Substitutions in a minibinder against the TMED6 GOLD domain

The target was the GOLD domain of human transmembrane emp24 domain-containing protein 6 (TMED6).

Target sequence: TECFWQFAHQTGYFYFSYEVQRTVGMSHDRHVAATAHNPQGFLIDTSQGVRGQINFSTQETGFYQLCLSNQHNHFGSVQVYLNFGV

Starting binder sequence: QRRPKQYLRVEIDDGSDDPSRTVIDAKNENGEWERATKRELLEEQLVELEEEAELYPPEVLAASRAQLRALIAAQ

Backbone model:
């Protein structure tokens, strides 16, 4: 699991998208799981698939946590293109 | 209206027993991919936070600085 953080203002809008680009090694499954948590650690949303988005209105100022996991594939890795911002 | 500020390519390997180094590439100002670390990405956010510091109430700014420095230290 790899996590990233992005600062955001309250009363804003947060954009996060991801897309699996390729598999590496013996990976056969291109699915990833994504989560977003607010600055207090509460889950905002999740997404799963080859590609997806987590978008939401920010209601607190602080660092939002974004995590990606490749838990469906134990035999290799995936390269994921992602972008996030406010 | 806002645009995404971070464009990353990340290799994710939850099945590996050797995750000692995460492979991350970040897109630079010229549109080119550069190898990056999570520490470097967080340090860029500290710079950005300080550039906008006057926009926040002092208590929000202080809490955000503390959180960011803790995240950097944990990398």
């Amino acid at each position: 699991t790899e996590c990233f953080w992005q600062f955001a203002h309250q009363t804003g809008y947060f954009y996060f998208s991801y897309e699996v680009q390729r598999t590496v090694g013996m990976s056969h499954d291109r699915h990833v799981a994504a989560t977003a948590h607010n600055p207090q650690g509460f889950l905002i949303d999740t997404s799963q698939g080859v590609r997806g988005q987590i978008n939401f209105s920010t209601q607190e100022t602080g660092f939002y946590q974004l995590c990606l996991s490749n838990q469906h594939n134990h035999f290799g890795s995936v390269q994921v293109y992602l972008n996030f911002g406010v | 209206q806002r645009r995404p500020k971070q464009y990353l390519r990340v290799e994710i390997d939850d099945g590996s027993d050797d995750p000692s180094r995460t492979v991350i590439d970040a897109k630079n100002e010229n549109g080119e991919w550069e190898r990056a670390t999570k520490r470097e990405l967080l340090e860029e956010q500290l710079v950005e936070l300080e550039e906008e510091a006057e926009l926040y109430p002092p208590e929000v700014l202080a809490a955000s600085r503390a959180q960011l420095r803790a995240l950097i230290a944990a990398q």

All structures and binding effects described here were predicted by computation, and none was measured.

Design 1, K5N+Q6T+Y7Q, was a better predicted binder than the start. In the binder's first strand, N5 traded a backbone hydrogen bond with target F84 for a hydrogen bond to target N83, T6 stayed paired with target F84, and Q7 bonded to target Y81. Neutral polar side chains may suit this stretch, although no substitution was isolated. This became the parent sequence, the basis for further substitutions and comparisons.

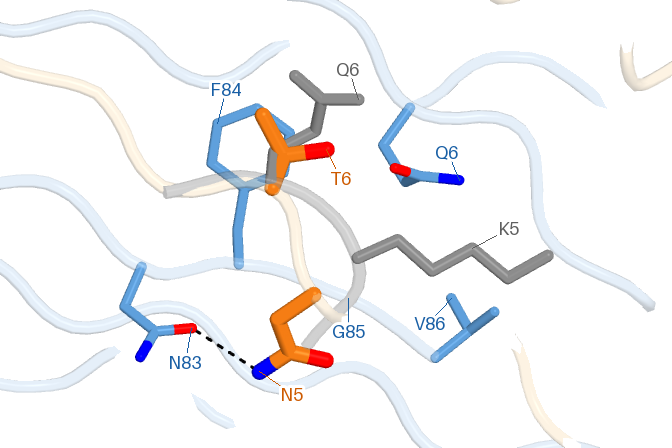
Q6T and K5N near target N83 and F84, with old side chains gray, new ones orange and target residues blue. Only one of the repeated predictions is pictured each time, with dashes for its possible hydrogen bonds; the discussion ignores those that don't recur across predictions.

Design 2, T6F+V10L+K38F, ranked far worse and was discarded. Binder positions 6 and 10 kept their contacts, but F38, in the first helix, lost the lysine's salt bridge to target E2 and its bond to the target C3 backbone. Binder I24 and L41 also lost touch with target F4, suggesting that the added bulk disturbed the fit around that ring.

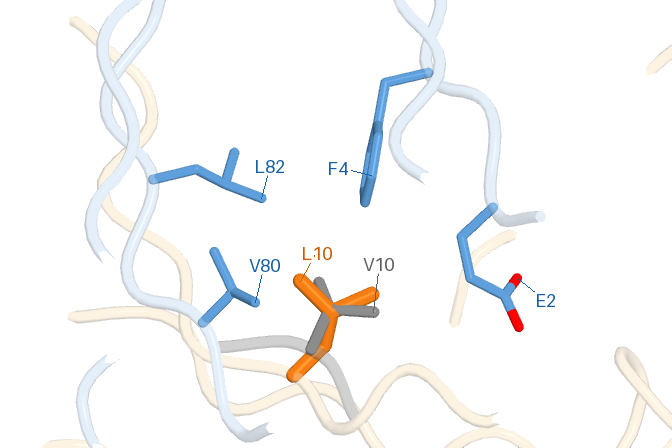
V10L near target E2, F4, V80 and L82.

Design 3, V10T, left computed binding about the same and was not kept. Threonine, shaped like valine but more polar, preserved the backbone bond to target V80 and contact with F4, while giving up target E2 and L82. Shape may matter more here than a fully nonpolar side chain.

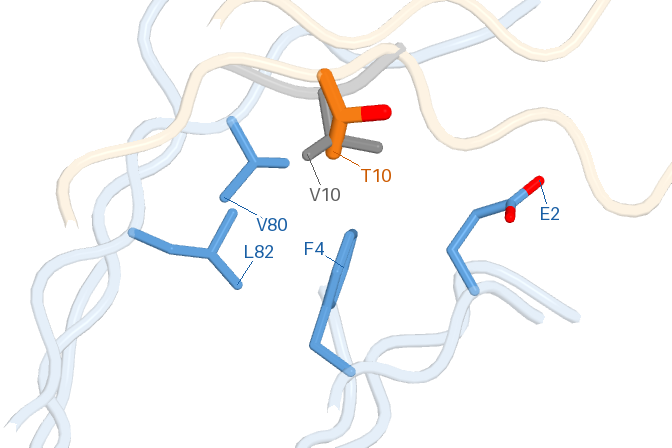
V10T near target E2, F4, V80 and L82.

In design 4, T6L+E11V+Q45H, the modelled interface deteriorated, so the parent sequence stayed. Binder L6 remained paired with target F84, and V11 settled against target Q79. In the first helix, H45 bonded to the target W5 backbone but lost the glutamine's hydrogen bond to target Q6, one possible cause of the decline.

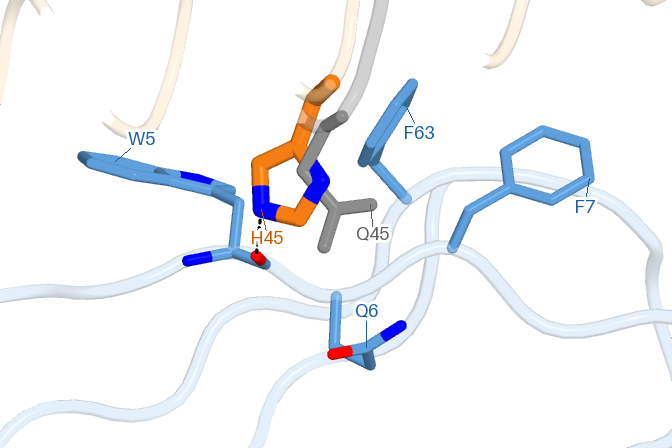
Q45H near target W5, Q6, F7 and F63.

Design 5, K38V, ranked about level and was set aside. The short valine hardly reached the target, forfeiting the salt bridge to target E2. That charge pair therefore seemed dispensable, and its loss alone was unlikely to explain design 2.

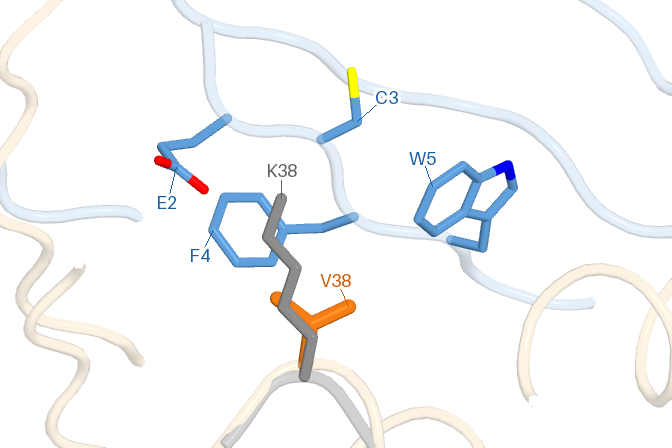
K38V near target E2, C3, F4 and W5.

Design 6, R9L+I12V+Y56Q, made little difference to computed binding and was not retained. In the binder's first strand, L9 gained contact with target Q79 and Y81, while V12 lost a backbone bond to target N70. Binder loop residue Q56 still bonded to target H9 but no longer lay against target F7. Gains and losses may have cancelled.

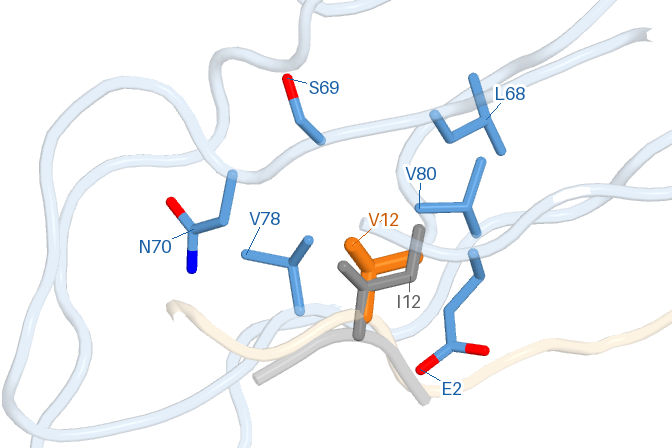
I12V near target E2, L68, S69, N70 and V78.

Design 7, Q7A+R9W+V10I, was a poorer predicted binder and was dropped. Alanine could not make binder Q7's hydrogen bond to target Y81, although binder W9 now touched target Q21 and Y81. The larger I10 kept its pairing with target V80, but binder I12 and D14 lost backbone bonds to target N70. The missing bonds may have outweighed the added nonpolar contact.

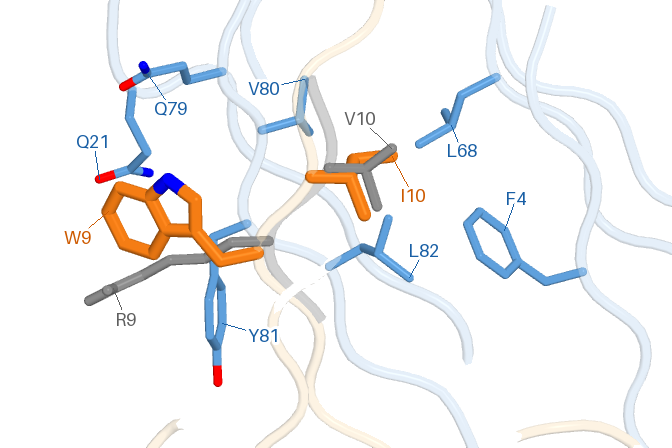
V10I and R9W near target F4, Q21, V80, Y81 and L82.

With design 8, T6L+E11V+Q45I, computed binding went down, and the parent sequence stood. Binder L6 and V11 behaved as in design 4. I45 touched target F63 but had no polar group to offer target Q6. Because both designs shared T6L+E11V, position 45 could not take the blame alone.

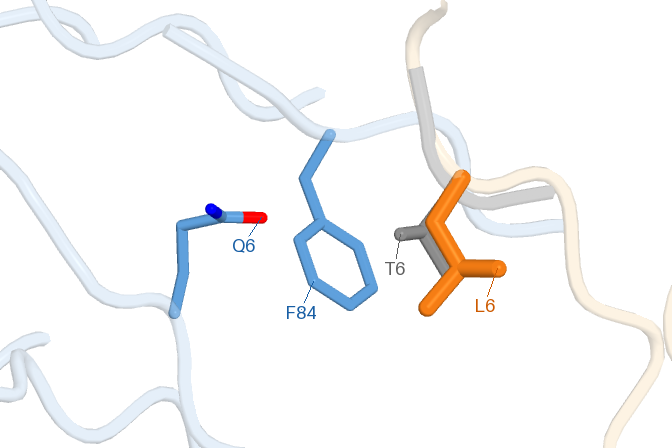
T6L near target Q6 and F84.

Design 9, D13L, left the modelled interaction essentially unchanged and was not adopted. The aspartate, in the loop after the binder's first strand, had rested against target S77, whereas leucine only grazed it. A hydrophobic side chain apparently found little to cover there.

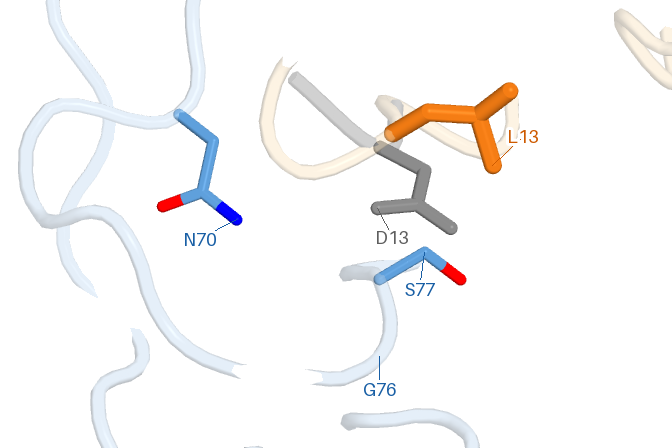
D13L near target N70, G76 and S77.

Design 10, N5K+L46E+L68A, ranked alongside the parent sequence without replacing it. Binder K5 lost the hydrogen bond to target N83 but lay along target Y15 and N83 to G85. In the binder's helices, position 46 made no lasting target contact either way, and A68 still reached target F63. This hinted that N5 was not essential to the gain in design 1.

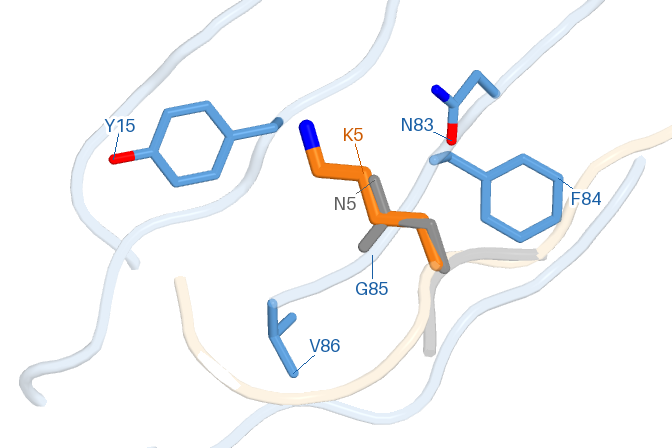
N5K near target Y15, N83, F84 and G85.

In design 11, T6S+E11I+L71R, the modelled interaction got weaker, and nothing was carried forward. Binder S6 stayed paired with target F84, I11 met target Q79, and R71, in the second helix, still touched target W5. Losing threonine's methyl group or placing a charge by the tryptophan may have cost something, but the contacts did not single out a cause.

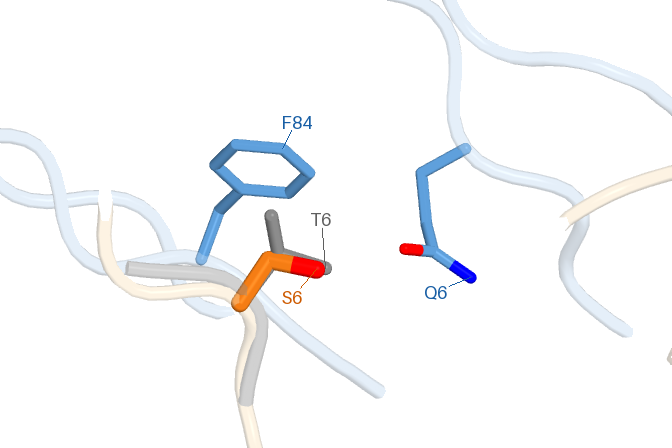
T6S near target Q6 and F84.

With design 12, L68I, the modelled interface improved, giving a new parent sequence. Isoleucine in the binder's second helix touched target F63 as leucine had, and binder L49 and S64 now joined it on that ring. Moving the side chain's branch point probably let both helices fit more closely around it.

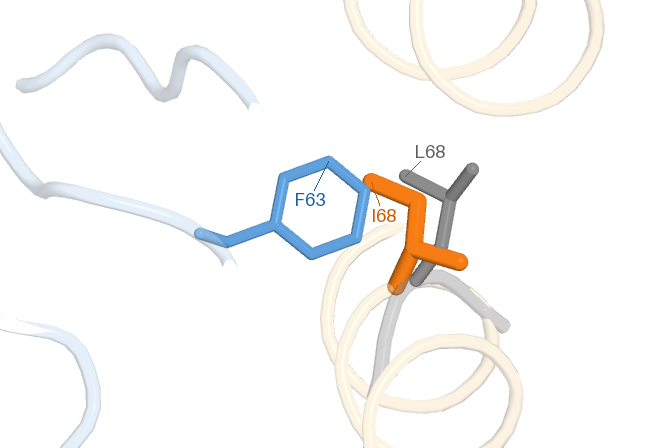
L68I near target F63.

Design 13, L8F+I24M+Q45L, was a far poorer predicted binder and was discarded. Binder F8 kept leucine's contacts with target F4, L82 and F84, and M24, in the second strand, still met target F4. However, binder V10 lost target E2 and L82, perhaps through crowding by the new ring. Binder L45 touched target W5 and F63 but lost the hydrogen bonds to target Q6 and the F7 backbone.

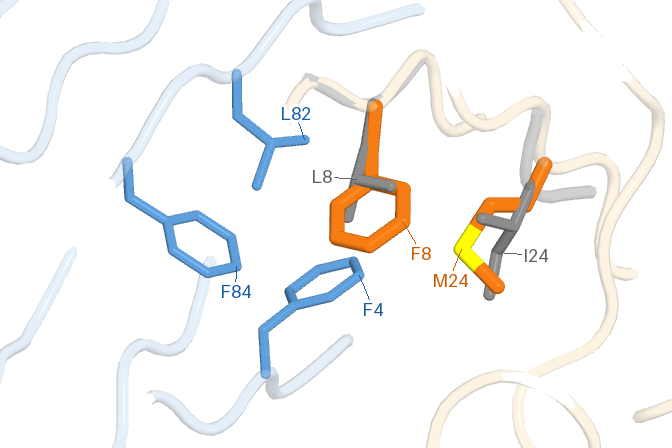
L8F and I24M near target F4, L82 and F84.

Design 14, T6V+E11K+Q45T, ranked worse and was not kept. Binder V6 held on to target F84, while position 11 shifted from target Q79 to S77. Binder T45, though polar, lost both of glutamine's hydrogen bonds, suggesting that reach matters there as well as polarity.

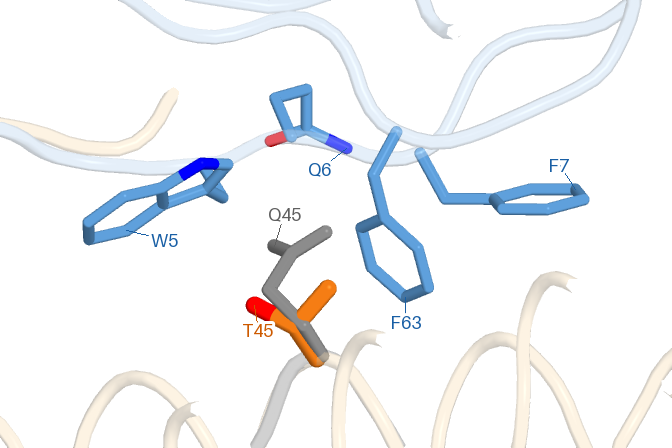
Q45T near target W5, Q6, F7 and F63.

For design 15, L8R+D13A+Q45L, computed binding went down, leaving the parent sequence in place. Binder R8 kept its backbone pairing but lost target F84 and brought a charge into a hydrophobic patch. Binder A13 scarcely met the target, neighbouring D14 lost bonds to target T1 and N70, and L45 again lacked glutamine's bonds. Any of these could have contributed.

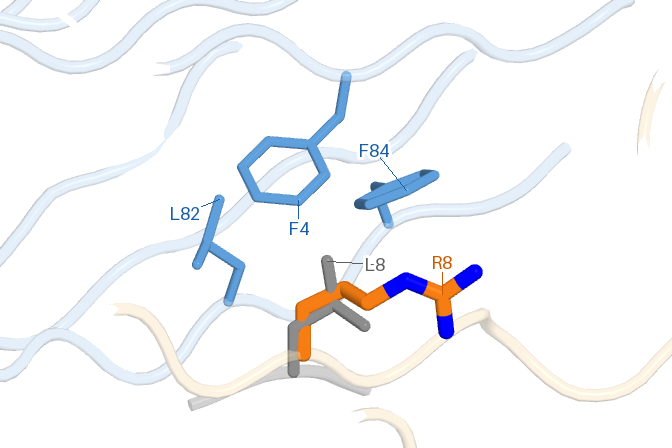
L8R near target F4, L82 and F84.

In design 16, L8V+T22H+L41W, the modelled interface deteriorated, and the substitutions were dropped. The side chain of binder V8 reached target F4 but fell short of L82 and F84. Binder loop residue H22 kept a bond to target E2. In the first helix, W41 spread across target F4, W5 and F84, while nearby binder Q45 lost its bond to target Q6. Bulk from the helix apparently did not make up for these losses.

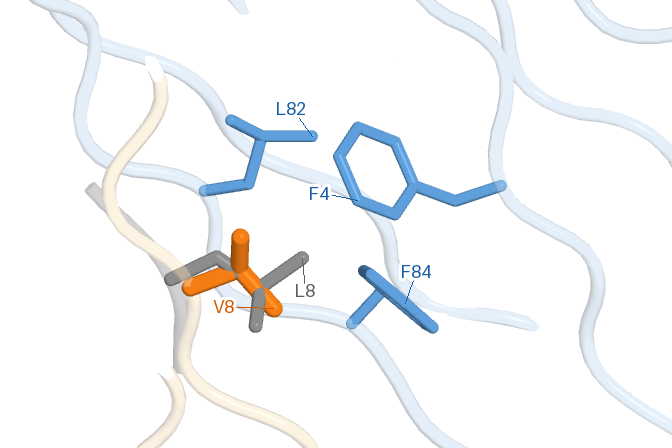
L8V near target F4, L82 and F84.

Design 17, P4S+E11I+E34V, was a better predicted binder and was kept. Binder P4 had made no lasting contact, whereas S4 hydrogen-bonded to target Q6 and paired with the target V86 backbone. Serine has the backbone NH that proline lacks, which plausibly extended the strand pairing. Binder I11 touched target Q79 as glutamate had, and position 34, in the third strand, stayed off the interface. The contacts pointed toward P4S, but it was never tested alone.

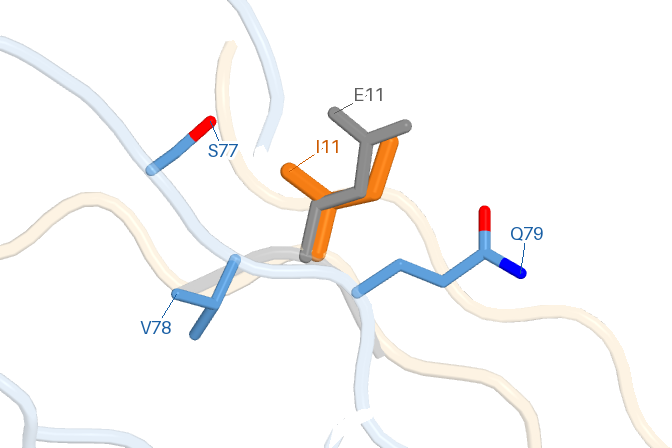
E11I near target S77, V78 and Q79.

Design 17 was the best overall. Carrying P4S+K5N+Q6T+Y7Q+E11I+E34V+L68I, it ranked far better than the start and had a confidently predicted interface.

Final binder sequence: QRRSNTQLRVIIDDGSDDPSRTVIDAKNENGEWVRATKRELLEEQLVELEEEAELYPPEVLAASRAQIRALIAAQ

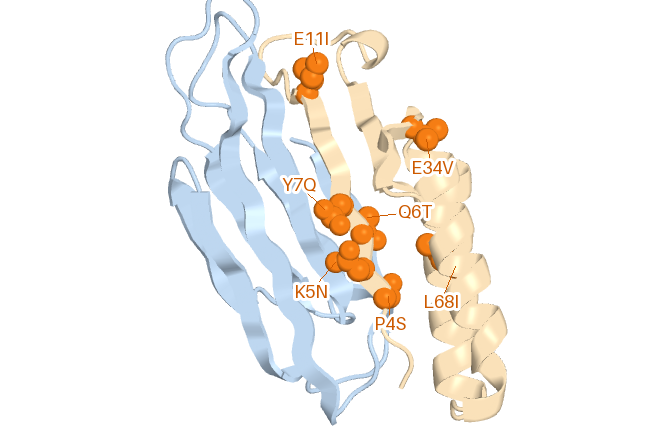
The final complex, with the target pale blue, the binder pale orange and side chains that differ from the start as orange spheres.

The predictions favored a binder strand whose positions 4, 6, 8, 10 and 12 paired with the backbone of target V86, F84, L82, V80 and V78. Its preferred form began with neutral polar residues (S4, N5, T6 and Q7), followed by leucine at 8 and a valine-sized side chain at 10 against target F4 and L82. On the binder's helices, they favored glutamine at 45, long enough to bond to target Q6 and F7, and isoleucine at 68 against target F63. Binder positions 13 and 38 each tolerated the loss of a charge.

The predictions disfavored designs that replaced binder T6 or Q45, or that made L8 aromatic, charged or smaller, and both large declines involved added bulk near target F4. Those substitutions always came in groups, so each warning remains an inference.